# A minibinder against a RelE/ParE family toxin

The binder covers one face of a long helix in the target, along with a neighbouring strand and the start of the next helix. This surface mixes aliphatic and aromatic side chains with arginines and a histidine. The target is a type II toxin-antitoxin system toxin of the RelE/ParE family, from Pseudomonadota.

Target sequence: MESKHSWPVIWTPRAHAEYLSAVRYIAAERPAIAIEQGNLVRQAAGGLADYPRVGRPGRRRGTRELVVPGTPLIVVYRIQEQEARQIQIIRFLHGAQ

Starting binder, 89 residues: MSREERAKKRLLEILEAIRNRGPSDGASPEVEGAYISLAQYAIAAEYDPNLREAYAKALEEAIEVLEKLEKGEKLPEWLIDEMEELVRR

The two are predicted to dock like this:
């Protein structure tokens, strides 16, 4: 039986706050779109558990950026291998546009 | 009492029980996912009443995740506070 060791994915409080702000911005105009894009964010962020290096290298050393497909949303994260082996989402940005 | 109101009451009860276990520094990916899902539905339902049923379902799903936590599993205080804020809207 093949063993697949996925990475825990956590969000910092700042990334949570930025996510909420983005959702509110979208929902004020198109509430159903906020749900659809939120679903895509959860799917993309969840995929980091299995494919931690799918995002491009970020502007800051040690970070990566994942553009959420079909959206203008960007997940900024780092792969933490020491002390706690995890993917840490540290920023959530709207508008590579 | 509506489906939404029953779920909110139940979720607040679960969150209070978890808070009484003391704080932690982090939450499992399952809890993080439940919070993110709950937040998007709560916020969207503020702007569109037709989404209140979907929000009620999201509340019930979060309850299921939290009820499956192992006995004694703790959550960060800020996360509990944010979930409570979402349901009190």
């Amino acid at each position: 039986m093949e063993s697949k060791h996925s990475w825990p994915v956590i969000w910092t409080p700042r990334a949570h706050a930025e996510y909420l702000s983005a959702v509110r911005y979208i929902a004020a105009e198109r509430p159903a779109i906020a749900i659809e894009q939120g679903n895509l964010v959860r799917q993309a962020a969840g995929g980091l558990a299995d494919y931690p290096r799918v995002g491009r290298p970020g502007r800051r050393r040690g970070t990566r950026e994942l553009v959420v497909p079909g959206t203008p949303l960007i997940v900024v994260y780092r792969i933490q291998e020491q002390e706690a082996r995890q993917i840490q989402i540290i920023r959530f940005l709207h508008g590579a546009q | 009492m509506s489906r939404e109101e029953r779920a909110k009451k139940r979720l607040l009860e679960i969150l209070e029980a978890i808070r009484n276990r003391g704080p932690s520094d982090g939450a499992s990916p399952e809890v993080e996912g439940a919070y993110i899902s709950l937040a998007q539905y709560a916020i969207a339902a503020e702007y569109d009443p037709n989404l209140r049923e979907a929000y009620a379902k999201a509340l019930e799903e979060a309850i299921e995740v939290l009820e499956k936590l192992e006995k004694g599993e703790k959550l960060p205080e800020w996360l509990i506070d944010e979930m409570e804020e979402l349901v009190r809207r």

All structures and outcomes here are computed predictions, not measurements. Each variant is compared with the parent, the best design up to that point. Mutations always refer to the binder.

## Helix 2 and its flanking loops

The first variant is Y35H+Q40E+Y47V. In the parent, Tyr35 rests on target His16, Gln40 hydrogen-bonds to target Tyr19, Asn39 and the Ile35 backbone, and Tyr47 covers target Ala27, Ala28 and Pro31. Predicted affinity falls sharply. His35 gains a hydrogen bond to His16 and Glu40 a salt bridge to target Arg42, but Glu40 keeps only the Tyr19 hydrogen bond and Val47 reaches only Pro31. The new polar contacts probably cannot repay these losses.

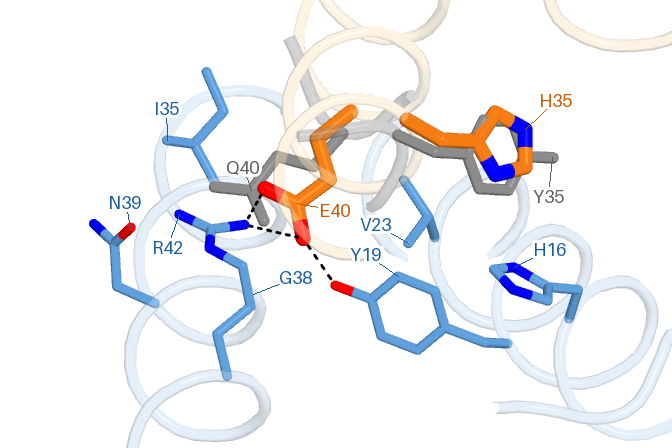
Q40E and Y35H near target His16, Tyr19 and Arg42, with old side chains in gray, new ones in orange and target residues in blue. Throughout, dashed lines are the polar contacts of just the one model drawn; only those that persist from model to model count as bonds in the text.

In D25E+E32A+Y35F, Asp25 has no lasting target contact, Glu32 lies against target Ile10 and Trp11 and hydrogen-bonds to His16, and Tyr35 also meets His16. The set is predicted to be advantageous and becomes the parent. Glu25 grazes target Ile10, Ala32 grazes Val9 and Trp11, and Phe35 has no steady partner, while binder Leu79 now reaches His16. Removing a charge from beside the hydrophobic strand may help, though no mutation is isolated.

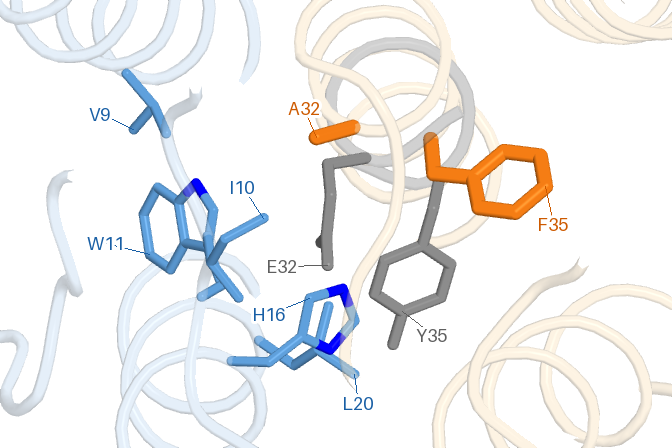
E32A and Y35F beside target Val9, Ile10, Trp11 and His16.

Next comes A27G+E46N+L79Y. Binder Ala27 brushes target Val9 and Ile10, Glu46 forms a salt bridge with target Arg24, and Leu79 leans on His16. This variant ranks lower. Gly27 only skims Ile10, and Asn46 and Tyr79 lose touch with the target, although binder Glu82 moves against His16. The missing salt bridge is one plausible cost, and a floppier loop another.

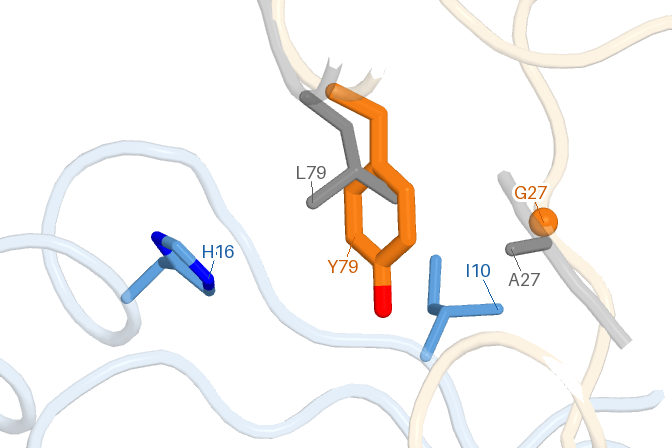
L79Y and A27G with target Ile10 and His16.

A39D+Y41F+D48Y alters binder Ala39, in faint contact with target Leu20, Tyr41, which sits on target Ile35, and Asp48, which sits on target Pro31. By the model, the variant is much less likely to bind. It has no reliable placement, so its contacts cannot be read. A carboxylate beside a leucine, or a large ring beside Pro31, could be responsible.

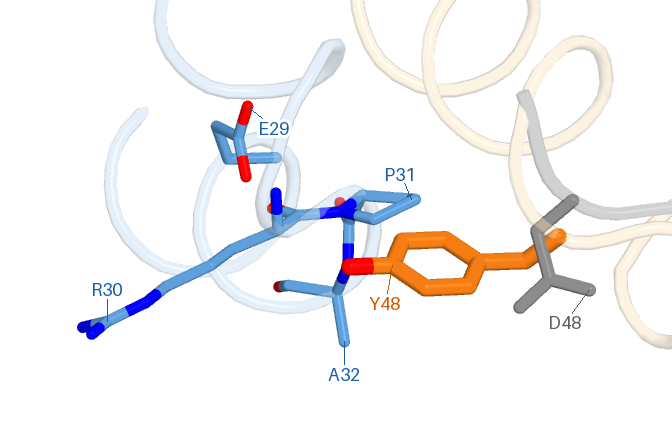
D48Y laid onto the parent's pose, near target Glu29, Arg30, Pro31 and Ala32.

E25R+Y47R+L86V replaces Glu25, at the edge of target Ile10, Tyr47, over target Ala27, Ala28 and Pro31, and Leu86, against target Leu20. The modelled interaction gets much weaker. Arg47 keeps the tyrosine's partners and even hydrogen-bonds to the Ala28 backbone, but Arg25 drifts toward target Ala84 and Gln86, and Val86 falls short of Leu20. Binder Ile36 and Ser37 also lose contacts, suggesting that the centre of the interface loosens.

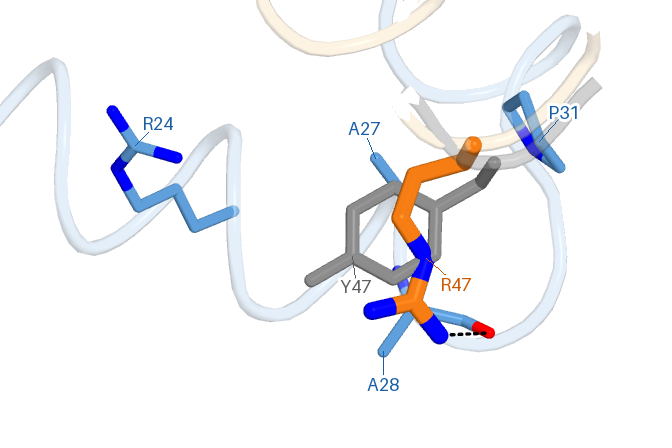
Y47R with target Arg24, Ala27, Ala28 and Pro31.

In G26K+P29M+D48F, binder Gly26 lies lightly against target Ile10, Pro29 meets target Pro8, and Asp48 meets Pro31. The combination is predicted to be severely damaging, and no dependable complex emerges. Glycine and proline may set the backbone's path into helix 2, and this is also another aromatic ring at position 48.

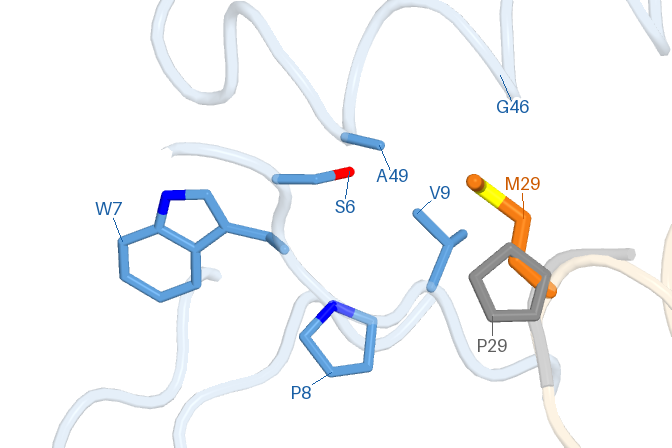
P29M beside target Ser6, Trp7, Pro8, Val9 and Ala49.

## Helices 2 and 4 across the central surface

Y41A+E82L changes Tyr41, on target Ile35, and Glu82, which skims target His16, Ala17 and Leu20. The pair ranks far lower, and the model cannot place it with confidence. Alanine would leave Ile35 less covered, although the leucine may share the blame.

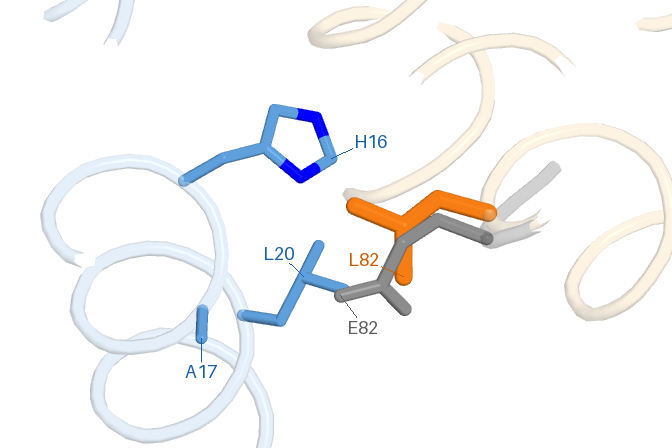
E82L laid onto the parent's pose, with target His16, Ala17 and Leu20.

The next variant is Q40A+A42S+W78H. Gln40 hydrogen-bonds to target Tyr19, Asn39 and nearby backbone, binder Ala42 makes no lasting contact, and Trp78 spreads over target Trp11, Thr12, Pro13 and His16. Predicted affinity rises, and all three mutations are carried forward. Ala40 only brushes its neighbours and Ser42 stays off the target. His78 touches target Ile10 and Pro13 and hydrogen-bonds to the Trp11 backbone. Binder Ala27 gains a backbone-to-backbone hydrogen bond with target Val9, binder Ala32 settles on Val9, and Pro29 reaches target Ala49. Smaller side chains at 40 and 78 may let the binder seat more closely along the strand.

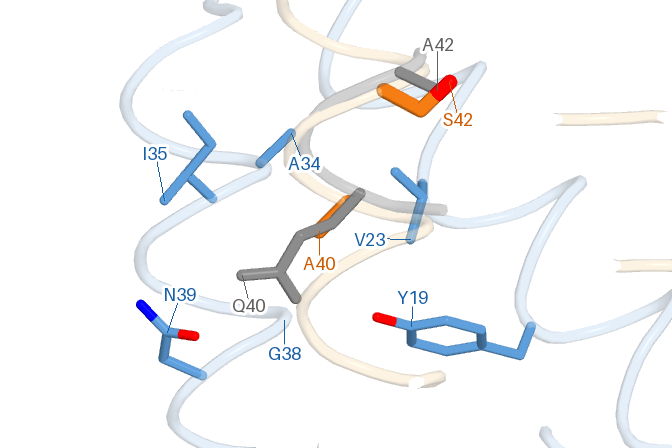
Q40A and A42S near target Tyr19, Val23, Ile35, Gly38 and Asn39.

E30W+A39E+A40L takes three binder residues with only light contacts: Glu30 with target Arg42, Ala39 with Tyr19 and Leu20, and Ala40 with Tyr19, Val23, Gly38 and their neighbours. The modelled interaction weakens greatly. Trp30 finds no partner, Glu39 hydrogen-bonds to target His16, and Leu40 presses into Tyr19, Val23 and Gly38. The binder shifts and loses its recent contacts with Val9 and Ala49, as if the added bulk wedges the helices apart.

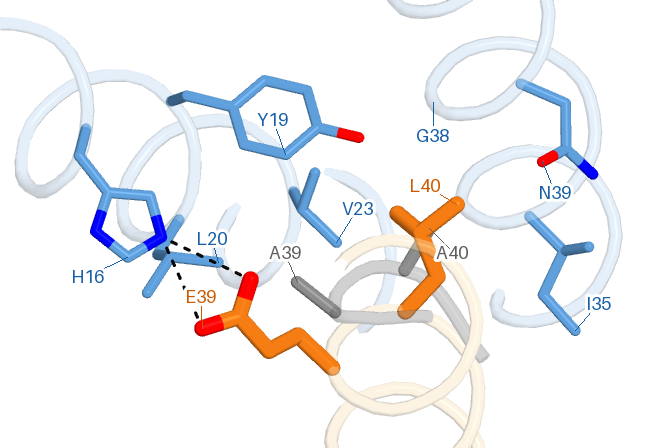
A40L and A39E facing target His16, Tyr19, Leu20, Val23 and Gly38.

In E25N+D48M, Glu25 starts with a hydrogen bond to target Gln86, and Asp48 lies against Pro31. This variant is far less likely to bind, by the model, and has no trustworthy pose. Asparagine may be too short for Gln86, while methionine is yet another large residue at 48.

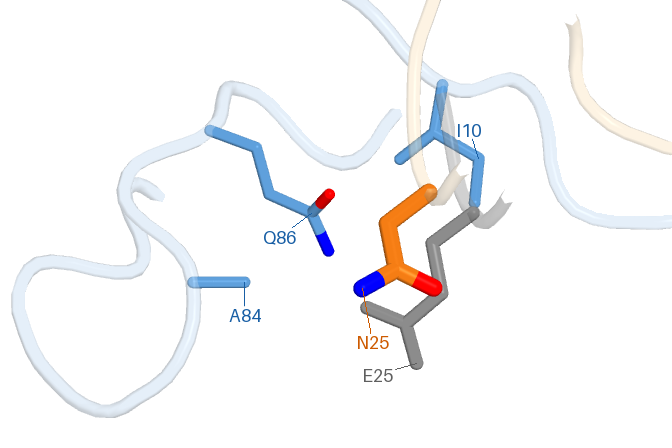
E25N with target Ile10, Ala84 and Gln86.

A34E+L86R changes binder Ala34, which grazes target Arg42, and Leu86, which grazes target Arg24. Predicted affinity drops steeply, with no reliable binding geometry. Arg86 could repel Arg24, and either new charge might disturb the binder's own packing, but the cause stays uncertain.

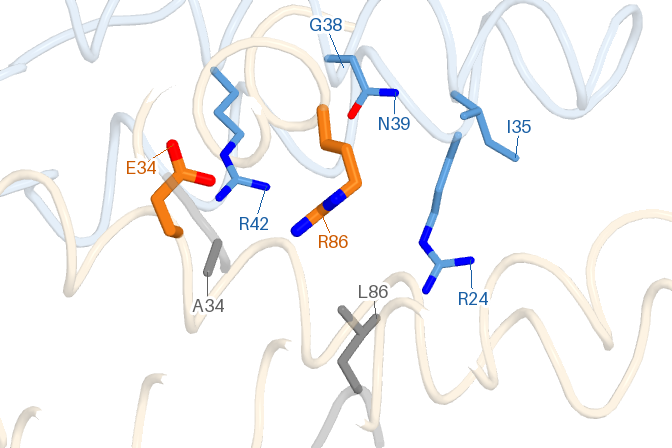
L86R and A34E laid onto the parent's pose, near target Arg24, Asn39 and Arg42.

## The two ends of the interface

A32N+I43Q+D48S replaces binder Ala32, on target Val9, Ile43, on target Leu20, Val23 and Arg24, and Asp48, on Pro31. It ranks below the parent. Asn32 hydrogen-bonds to the Val9 backbone, Gln43 hydrogen-bonds to Arg24 but leaves Leu20, and Ser48 stays on Pro31. Elsewhere, Tyr47 slips off Pro31, and binder Ser37 and Glu82 lose hydrogen bonds to target Asn39 and His16. The new bonds seem to come at the price of existing ones.

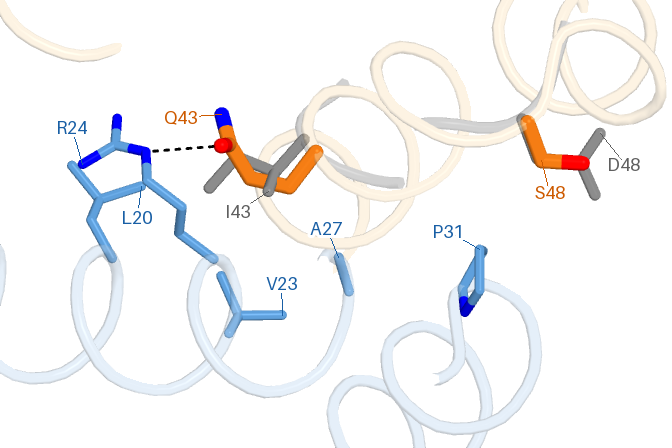
I43Q and D48S with target Leu20, Val23, Arg24 and Pro31.

Y41Q+Y47F mutates two tyrosines, Tyr41 on target Ile35 and Tyr47 on target Ala27, Ala28 and Pro31. The predicted effect is heavily damaging, and the model finds no convincing complex. Phe47 lacks only a hydroxyl, so losing the ring at 41 is the more obvious suspect, but the two are not separated.

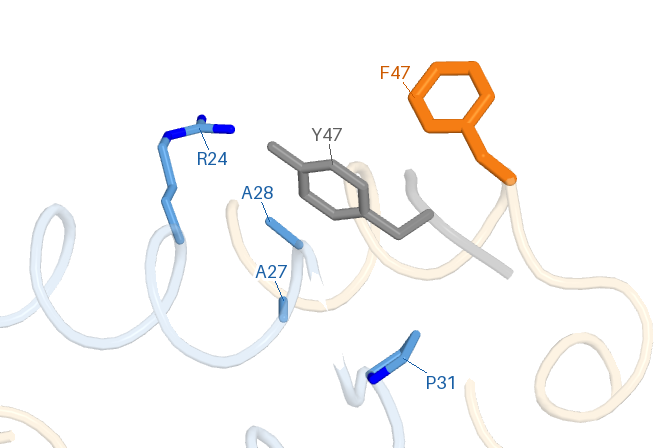
Y47F laid onto the parent's pose, with target Arg24, Ala27, Ala28 and Pro31.

S28P+K71P involves Ser28 and Lys71, two loop residues with no lasting target contact. The modelled interaction gets stronger, and this becomes the parent. Neither proline engages the target, but the backbone of binder Gly26 now hydrogen-bonds to target Gln86, and Tyr47 extends to Arg24. Proline restricts backbone motion, so stiffer loops may hold their neighbours in better positions.

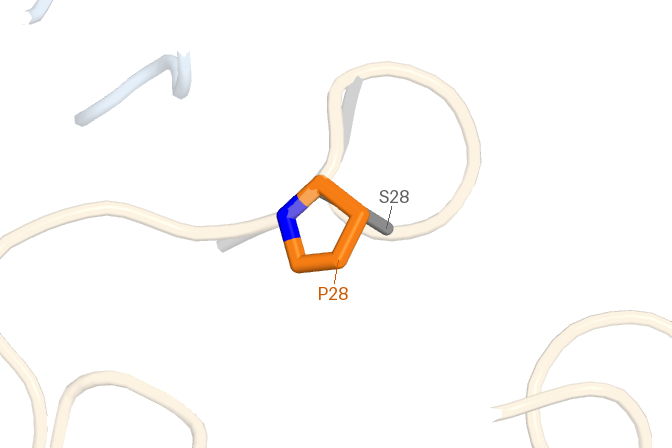
S28P, with no target residue close enough to be drawn.

In A44Y+L51I+E82Q, Ala44 and Leu51 both lie against target Pro31 and Ile35, and Glu82 lies against His16. The variant ranks much lower. Tyr44 adds a contact with target Ala32 and Gln82 hydrogen-bonds to His16, but Ile51 loses the target. Ile43 also leaves Leu20, Tyr47 leaves Arg24, and Ser37 loses its bond to Asn39. A ring in the snug space at 44 may lever helix 2 away.

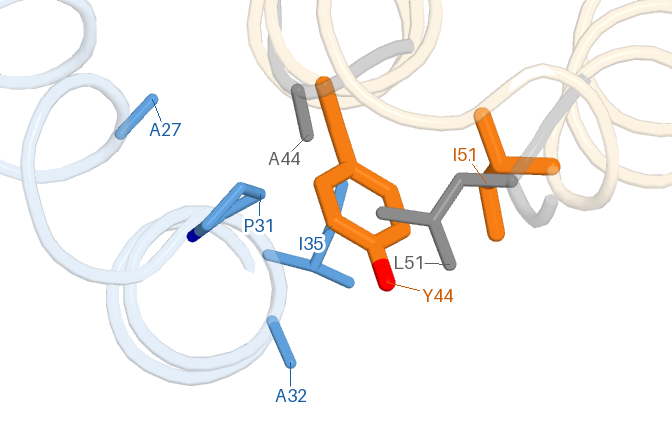
A44Y and L51I near target Ala27, Pro31, Ala32 and Ile35.

I43T+D48A+R89K changes Ile43, on target Leu20, Val23 and Arg24, Asp48, on Pro31, and Arg89, whose positive charge lies near Arg24. The set is predicted to be tolerated, ranking about level, and the parent stays. Thr43 keeps Val23 and Arg24, Ala48 keeps Pro31, and Lys89 still faces a like charge, while Leu51 leaves Ile35. The acid at 48 thus appears dispensable, as does the contact of position 43 with Leu20.

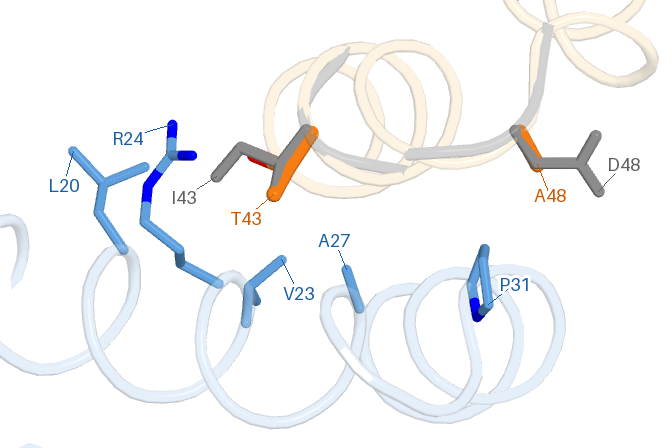
I43T and D48A with target Leu20, Val23, Arg24 and Pro31.

E25D+Y41R alters Glu25, now resting on target Ala84, and Tyr41, on Ile35. Predicted affinity falls. Arg41 still covers Ile35, but Asp25 only brushes target Ile10, Ala84 and Gln86, and the Gly26 bond to Gln86 and the Ser37 bond to Asn39 both disappear. The shorter acid may anchor the loop less well, and arginine may be an imperfect substitute for the ring.

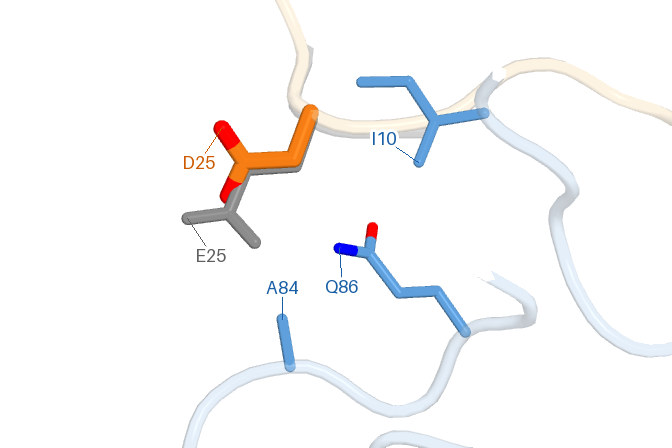
E25D with target Ile10, Ala84 and Gln86.

## What the target wants

The best design is the S28P+K71P variant, which carries D25E+S28P+E32A+Y35F+Q40A+A42S+K71P+W78H relative to the start. It ranks far above the starting binder, and its predicted interface is confident.

Final binder: MSREERAKKRLLEILEAIRNRGPSEGAPPEVAGAFISLAAYSIAAEYDPNLREAYAKALEEAIEVLEKLEPGEKLPEHLIDEMEELVRR

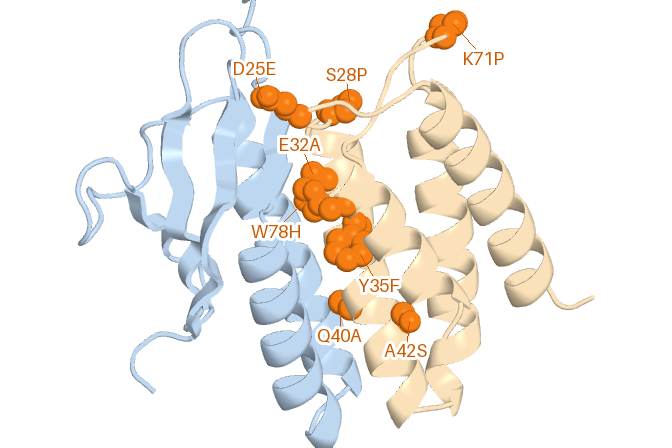
The final complex, with the target in pale blue, the binder in pale orange and the side chains that differ from the start as orange spheres.

Because mutations came in groups, preferences at single positions are inferences. The predictions favor an interface carried by helix 2, with Ile36 against target Trp11, Tyr19, Val41 and Arg42, and Ile43 or possibly threonine over Val23 and Arg24. Tyr41, Ala44, Tyr47 and Leu51 cover the hydrophobic patch around target Pro31 and Ile35, and every variant replacing either tyrosine ranks lower. Polar support comes from Ser37 bonding to target Asn39 and Glu46 pairing with Arg24.

Along the target's strand, the predictions favor a close backbone fit. Binder Ala27 bonds to Val9, Gly26 to Gln86 and His78 to the Trp11 backbone, with glutamate at 25, alanine at 32 and prolines in the loops at 28 and 71.

They favor small side chains at binder positions 39, 40 and 44, and a compact one such as aspartate or alanine at 48. What they disfavor is bulk at these tight positions, an acid at 39, and new side-chain hydrogen bonds that cost the existing fit.